# Substitutions in a minibinder against a DinB superfamily protein

The target was a DinB superfamily protein from Planctomycetota.

Target sequence: MMNRDRIEDAYAAAHIRALTLLEDLHQTIEDMPAPGSDEHPLDWGHVGSLNHVCEQLADLKKHLVSPDND

Starting binder, an 81-residue minibinder: SRRRRRRRLERKIRRLQRRLSSAIRQLRRYAARAIASAGTASPEAREARAEIVRLLQDRVAKLGRRLGATERDLEEVVAQQ

Computed backbone of the complex, before any changes:
Amino acid sequence: MMNRDRIEDAYAAAHIRALTLLEDLHQTIEDMPAPGSDEHPLDWGHVGSLNHVCEQLADLKKHLVSPDND
Amino acid sequence: SRRRRRRRLERKIRRLQRRLSSAIRQLRRYAARAIASAGTASPEAREARAEIVRLLQDRVAKLGRRLGATERDLEEVVAQQ
Repeated sequence: MMNRDRIEDAYAAAHIRALTLLEDLHQTIEDMPAPGSDEHPLDWGHVGSLNHVCEQLADLKKHLVSPDND
Repeated sequence: SRRRRRRRLERKIRRLQRRLSSAIRQLRRYAARAIASAGTASPEAREARAEIVRLLQDRVAKLGRRLGATERDLEEVVAQQ
């Protein structure tokens, strides 16, 4: 019927997708080689890759903390 | 240490249980809404509501699998002590 119903449905789907993506990402990072493990030799590439992930996450956090106003 | 690992696993289990319970409640609400509106909703609205239900079913399934795997990990840590 209404534009409000379409907005609410789209928001619900996006919110569920966002929560699911965060949960999947959390699990993926937990599955990365554990700090201090001798079984998986690490190099500066591993450090650089994870630092880049941290930069992207920080940028997402900034975006969410400062939403657009009407 | 094994004690720190045990505590991490216990916290993860509680977190997964809370998220799973919340997702199941959402699934019940949105499934009921999809059923209640099916006779009057436009095809667009029916598809949107079906998509919400599918996303929640997927989330419940993933959380359930992770909970089961985490419970298995905790059992192994406890058995080693």

Every structure and every effect on binding described here came from computation, not from experiment.

## Trial 1: Ile52Thr, Arg59Asp, Leu63Gln

The Ile52Thr, Arg59Asp, Leu63Gln form was predicted to grip the target far less tightly than the starting design, which remained the current lead. On the binder's second helix, Ile52 had packed against target Asp9 and Ala12, Arg59 had lain against target Leu19 and paired with Glu23, and Leu63 had grazed that same glutamate. The variant had no reliable docked arrangement. Putting aspartate opposite an acid was a plausible cause, though two hydrophobic side chains also turned polar.

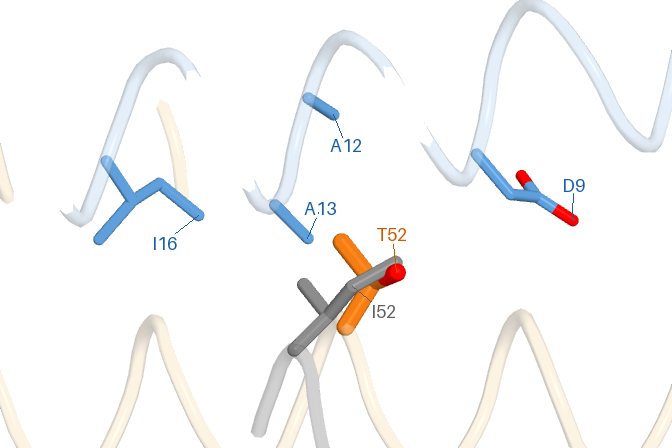
Ile52Thr beside target Asp9, Ala12, Ala13 and Ile16, with the old side chain gray, the new one orange and target residues blue. Throughout, dashed lines are the polar contacts of just the one model drawn; the description keeps to bonds found in a majority of the models.

## Trial 2: Glu44Asp, Ile52Tyr, Arg59Asp

This variant was likely to bind much less avidly than the current lead, and it could not be placed with confidence. Binder Glu44 had only brushed target Arg6, so I suspected the other substitutions. Asp59 again removed the charge complementing target Glu23, while Tyr52 may have been too large for isoleucine's place against target Ala12.

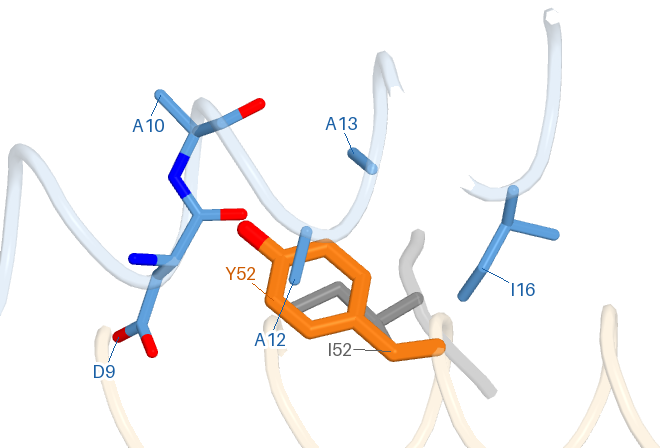
Ile52Tyr with target Asp9, Ala10, Ala12, Ala13 and Ile16.

## Trial 3: Glu51Met, Leu55Trp, Leu63Phe

Carrying these substitutions, the binder fell far short of the current lead in predicted binding. Its Leu55 had rested on target Ala13 and Arg17, whereas Glu51 and Leu63 had made only glancing contacts. No convincing complex emerged. Packing against alanine brings helices close together, so tryptophan may have lacked room.

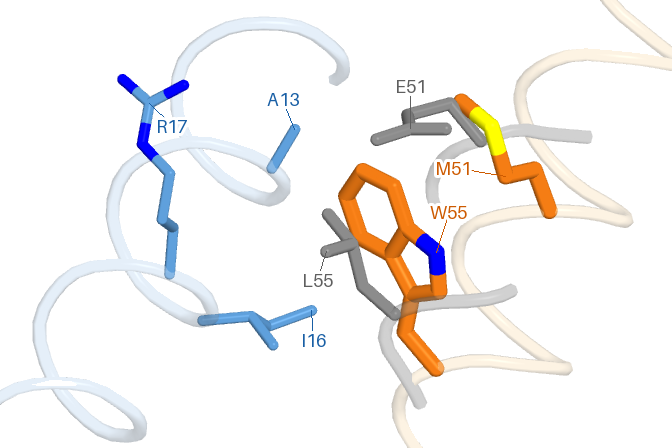
Leu55Trp and Glu51Met near target Ala13, Ile16 and Arg17.

## Trial 4: Arg19His, Ala48Ile, Lys62Glu

With these substitutions, the modelled association deteriorated. On the binder's first helix, His19 hydrogen-bonded to target Glu23, where arginine had packed, and on the second, Ile48 kept alanine's contact with target Asp9. Glu62, however, lost lysine's salt bridge to target Asp24. Binder Arg15 gained contacts with target Glu23 and His26, but Arg59 lost its bridge to Glu23 and Arg66 its packing on Asp24. The charge reversal may have unsettled this acidic stretch.

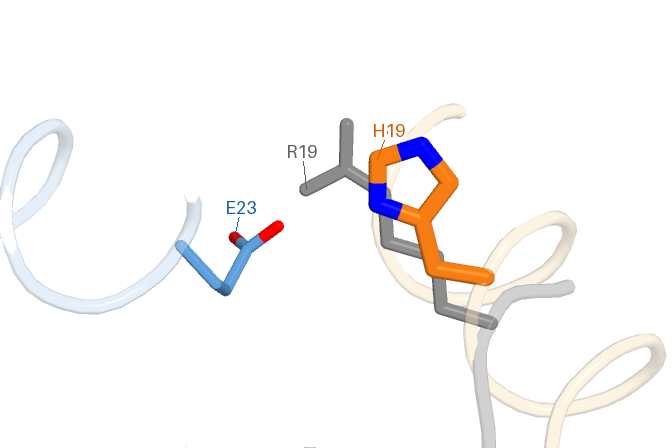
Arg19His beside target Glu23.

## Trial 5: Arg33Tyr, Ala48Leu, Arg59Leu

This combination was predicted to be far looser than the current lead, with no dependable binding mode. Binder Arg33 had formed a salt bridge with target Asp9, against which Ala48 also packed. Leucine at 59 could in principle have suited target Leu19, but could not pair with Glu23. Removing two salt bridges while adding bulk near Asp9 offered a reasonable explanation.

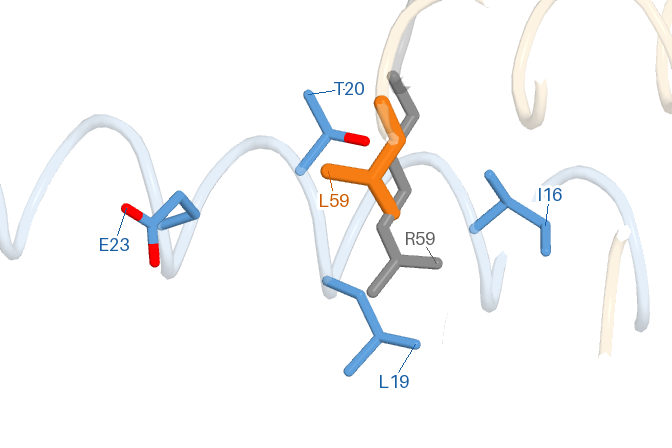
Arg59Leu with target Ile16, Leu19, Thr20 and Glu23.

## Trial 6: Glu51Ile, Arg59Ile, Arg66Ile

Taken together, these substitutions were expected to weaken binding greatly, and the docking became uncertain. Binder Glu51 had scarcely reached target Arg17, but Arg59 and Arg66 had bridged to target Glu23 and Asp24, respectively. Short, nonpolar isoleucines could offer those carboxylates neither a countercharge nor a hydrogen bond.

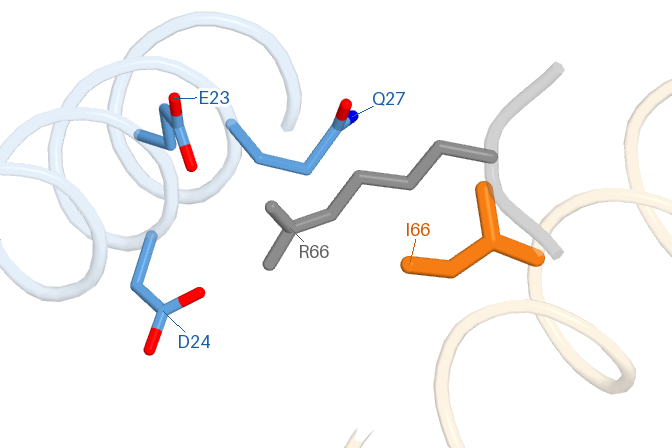
Arg66Ile overlaid on the earlier design's pose, with target Glu23, Asp24 and Gln27.

## Trial 7: Tyr30Phe, Arg49Gln, Glu51Phe

This form was predicted to grip less tightly than the current lead. Binder Phe30 preserved tyrosine's packing on target Ala12, and Phe51 gained a contact with target Ala13. Gln49, though, only skimmed target Asp9, where arginine had made a salt bridge, and binder Ile52 lost its packing on Ala12. The added aromatic contact apparently did not make up for these losses.

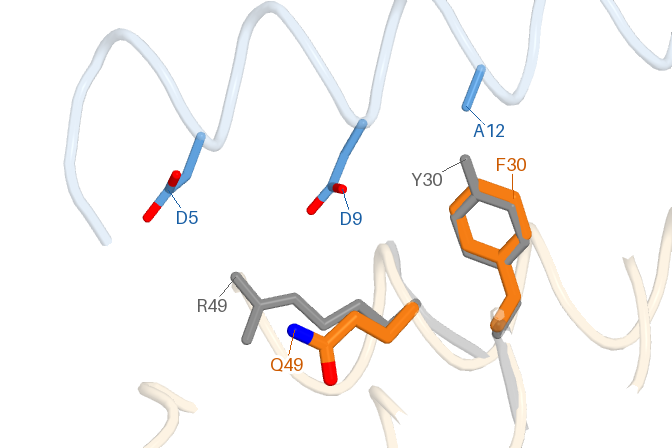
Arg49Gln and Tyr30Phe near target Asp5, Asp9 and Ala12.

## Trial 8: Arg15His, Tyr30Leu, Leu63Tyr

The variant was expected to bind far less avidly than the current lead and found no well-defined position. Binder Arg15 had paired with target Glu30, a job that shorter, mostly neutral histidine would do poorly. Leu30 removed the ring lying on target Ala12, and Tyr63 added bulk near target Glu23. Any of these could have contributed.

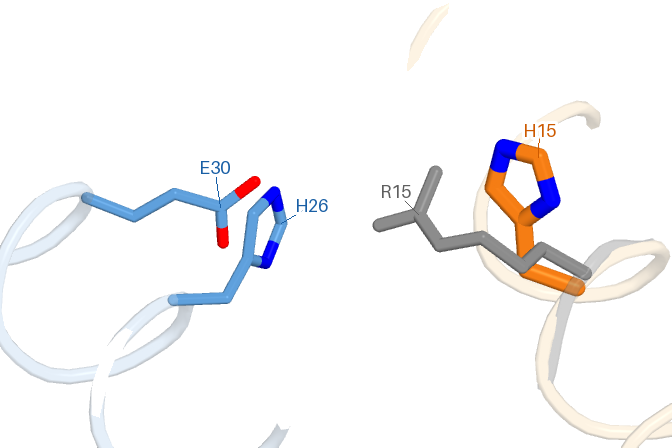
Arg15His beside target His26 and Glu30.

## Trial 9: Tyr30Leu, Arg49Ser, Leu55Phe

In the prediction, this binder badly underperformed the current lead and lacked a credible docked structure. Ser49 removed a charged partner of target Asp9, while Leu30 and Phe55 reshaped the binder surface that had met target Ala12, Ala13 and Arg17. Both nonpolar substitutions kept the hydrophobic character, so if they contributed, shape was the likely reason.

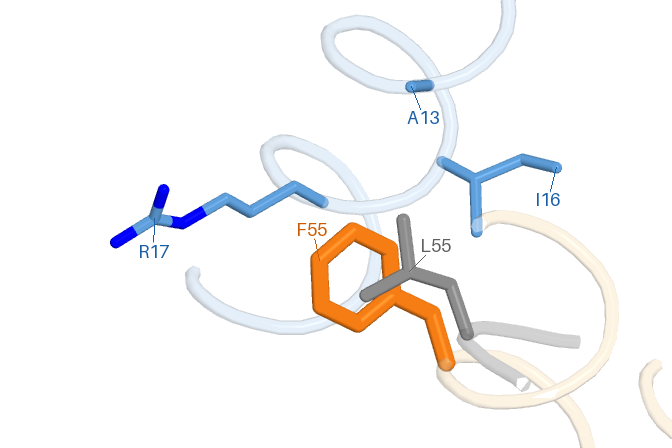
Leu55Phe with target Ala13, Ile16 and Arg17.

## Trial 10: Arg33Tyr, Arg49Val, Arg66Val

With these substitutions, the computed association deteriorated sharply, leaving no trustworthy complex. Binder Arg33 and Arg49 had both bridged to target Asp9, and Arg66 to target Asp24. The variant thus gave up charge pairing at widely separated points, and the valines, which favor helices less than arginine does, may have added to the cost.

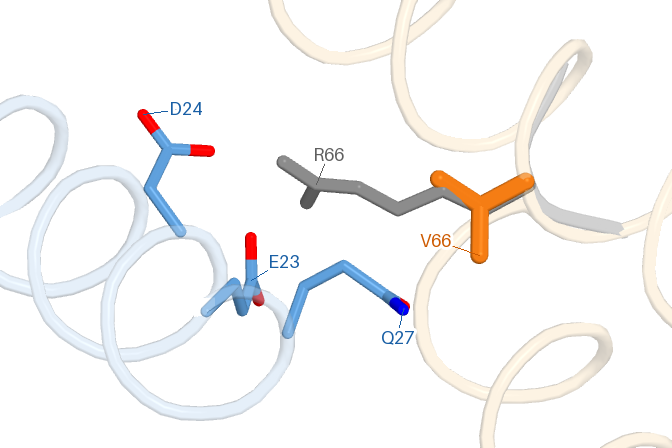
Arg66Val overlaid on the earlier design's pose, with target Glu23, Asp24 and Gln27.

## Trial 11: Lys12His, Ala45Gly, Leu56Ala

This combination was predicted to be tighter than the starting design and became the current lead, with all three substitutions carried forward. Binder His12 kept lysine's hydrogen bond to target Gln27 and packed on Glu30 instead of forming a salt bridge. Binder Arg8 took up that pairing and also hydrogen-bonded to the Glu30 backbone, while Arg15 exchanged its own bridge to Glu30 for a hydrogen bond to target His26.

Gly45 came into slight contact with target Asp9, and Ala56 retained only a trace of leucine's packing on target Ile16. Smaller side chains may have let the helices settle better, but no substitution could be credited individually.

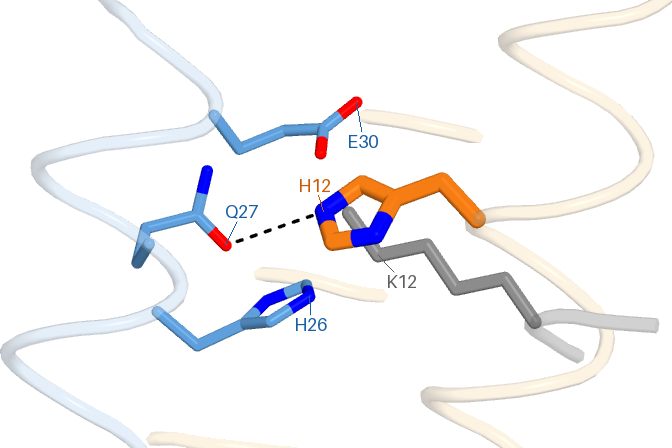
Lys12His with target His26, Gln27 and Glu30.

## Trial 12: Arg19Leu, Gln26Ser, Ala61Ser

By prediction, this variant might well bind as tightly as the current lead, and it was not adopted. In that lead, binder Arg19 both packed and paired with target Glu23, whereas Leu19 hardly reached it. Ser26 lost glutamine's packing on target Ile16, and position 61 made no lasting contact either way. The lost contacts seemed dispensable, perhaps because binder Arg59 also served Glu23.

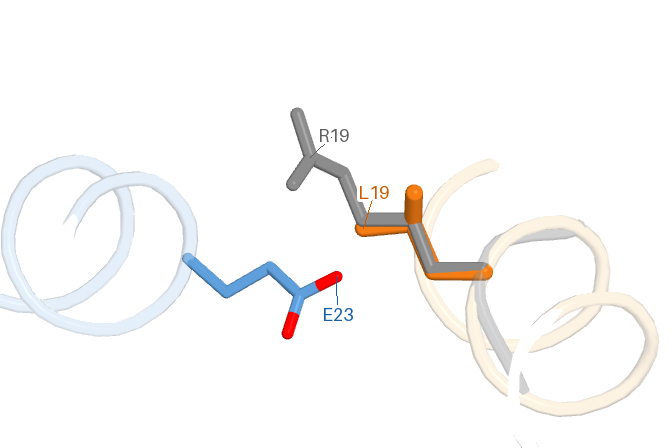
Arg19Leu beside target Glu23.

## Trial 13: Arg65Ser, Arg66Tyr, Asp73Arg

This form was predicted to grip the target more tightly and, with all three substitutions, became the current lead. Binder Tyr66 kept arginine's packing on target Asp24 and Gln27 and replaced the salt bridge to Asp24 with a hydrogen bond. Arg73 reached target Asp31 with a new salt bridge, where aspartate had made no stable contact. Position 65 stayed out of the interface, and binder Arg59 gained packing on target Ile16.

The extra charge pair was an attractive explanation, although it was not tested alone. Position 66 evidently did not need a charge, and tyrosine offered the reach and hydrogen bonding that isoleucine and valine had lacked.

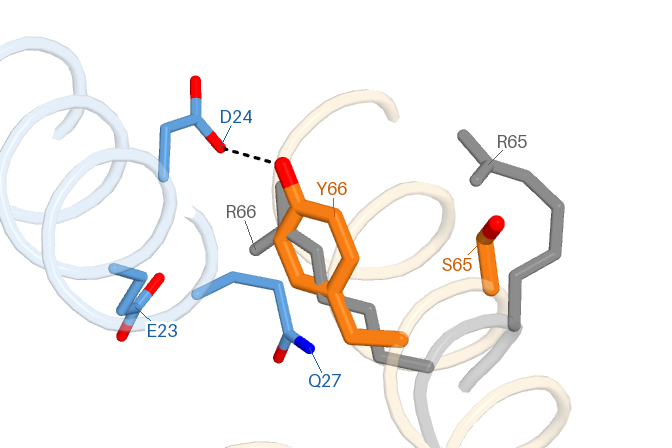
Arg66Tyr and Arg65Ser near target Glu23, Asp24 and Gln27.

## Trial 14: Arg33Gln, Leu55Phe, Tyr66Met

This variant was likely to bind far less avidly than the current lead, and its placement was unresolved. Binder Gln33 removed a charge facing target Asp9, and Met66 could not reproduce tyrosine's hydrogen bond to target Asp24. Phe55 again put a ring in place of a leucine that by now packed on target Ala13, Ile16 and Arg17, possibly crowding that surface.

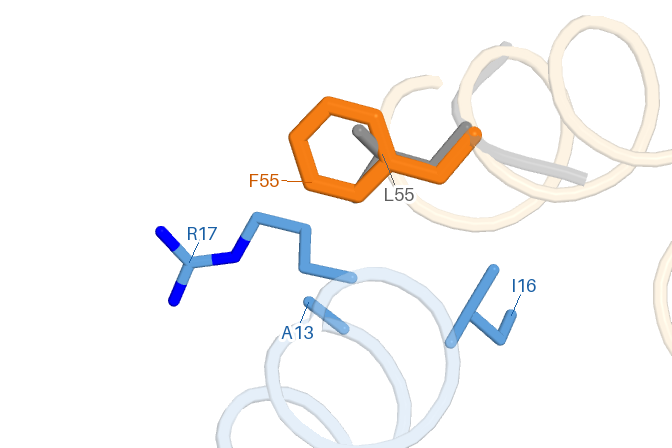
Leu55Phe against target Ala13, Ile16 and Arg17.

## Trial 15: Arg19Glu, Arg33Ala, Asp58Glu

The binder carrying these substitutions fell far behind the current lead in computed binding. None of its new side chains held a persistent contact, so the salt bridges to target Glu23 and Asp9 from positions 19 and 33 were gone, as was Asp58's light touch on target Thr20. Since leucine had been tolerated at 19, I suspected repulsion between Glu19 and target Glu23, the loss of Arg33, or both.

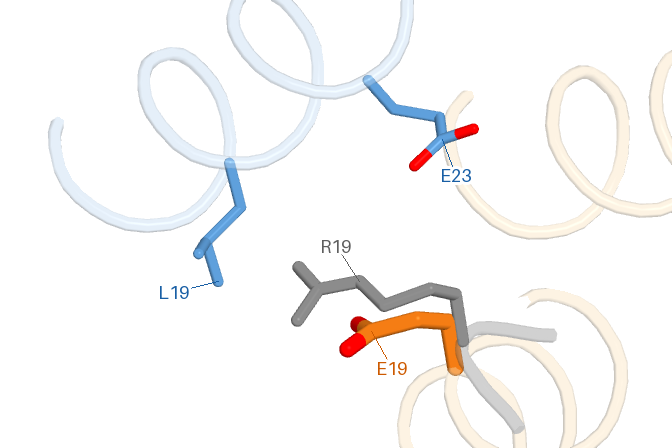
Arg19Glu with target Leu19 and Glu23.

## Trial 16: Leu16Ala, Tyr30Gln, Ile52Tyr

With these substitutions, the predicted association deteriorated severely, and no orientation was convincing. Binder Leu16 had only brushed target Gln27, but Tyr30 had covered target Ala12 and Ile16, and Ile52 had packed on Asp9, Ala12 and Ala13. Making one residue polar and its neighbor bulkier probably spoiled their shared fit around Ala12.

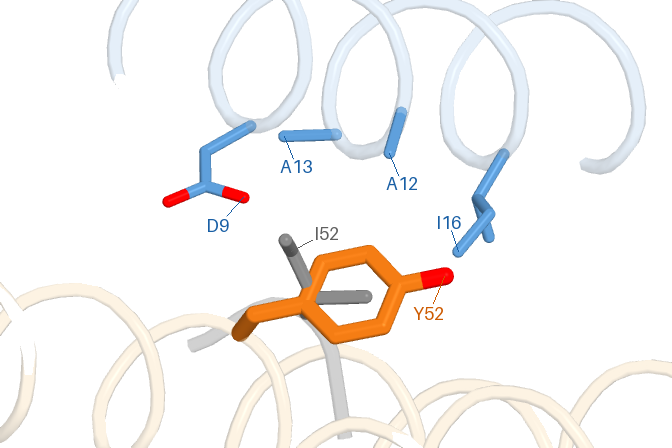
Ile52Tyr overlaid on the earlier design's pose, with target Asp9, Ala12, Ala13 and Ile16.

## Trial 17: Arg5Leu, Gly45Ser, Ala56Lys

This combination was predicted to be much looser than the current lead and gave no secure docking. Binder Arg5, Gly45 and Ala56 had made only marginal contacts with target Glu39, Asp9 and Ile16, respectively, so lost contacts hardly explained the result. Lys56 may have forced a charge into hydrophobic surroundings that had accommodated both leucine and alanine.

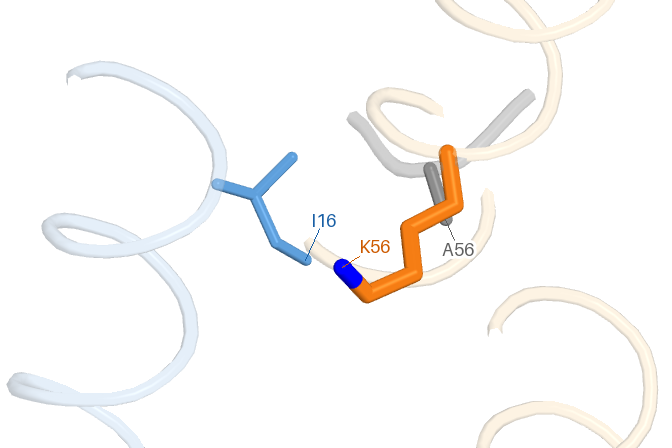
Ala56Lys overlaid on the earlier design's pose, beside target Ile16.

## The final design and what the target wants

The best design came from trial 13 and combined Lys12His, Ala45Gly, Leu56Ala, Arg65Ser, Arg66Tyr and Asp73Arg. It was predicted to bind far better than the starting design, with a confidently modelled interface.

Final sequence: SRRRRRRRLERHIRRLQRRLSSAIRQLRRYAARAIASAGTASPEGREARAEIVRLAQDRVAKLGSYLGATERRLEEVVAQQ

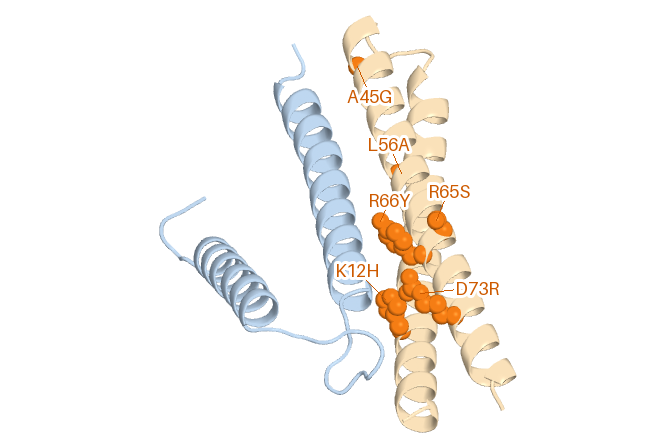
The whole final complex, with the target pale blue, the binder pale orange and side chains that differ from the start as orange spheres.

The predictions favored a close-fitting hydrophobic center with basic and polar partners for the surrounding acids. Target Ala12, Ala13 and Ile16 were covered by an aromatic ring at binder position 30 and the medium-sized aliphatic side chains of Ile52 and Leu55, with a small alanine acceptable at 56. Around them, binder Arg33 and Arg49 paired with target Asp9, Arg59 with Glu23, Lys62 with Asp24 and Arg73 with Asp31. Arg59 also packed on target Ile16 and Leu19, making use of its long side chain.

Not every salt bridge appeared necessary. Binder Tyr66 suited target Asp24 and Gln27, and His12 suited Gln27 and Glu30, each combining packing with a hydrogen bond, while position 19 tolerated leucine.

The predictions argued against acids at binder positions 19, 59 and 62, aromatic bulk at 52 and 55, lysine at 56, aliphatic residues at 66, and giving up the ring at 30 or the arginines at 33, 49 and 59. Because substitutions always came in groups, these preferences remained inferences, best supported where several variants agreed.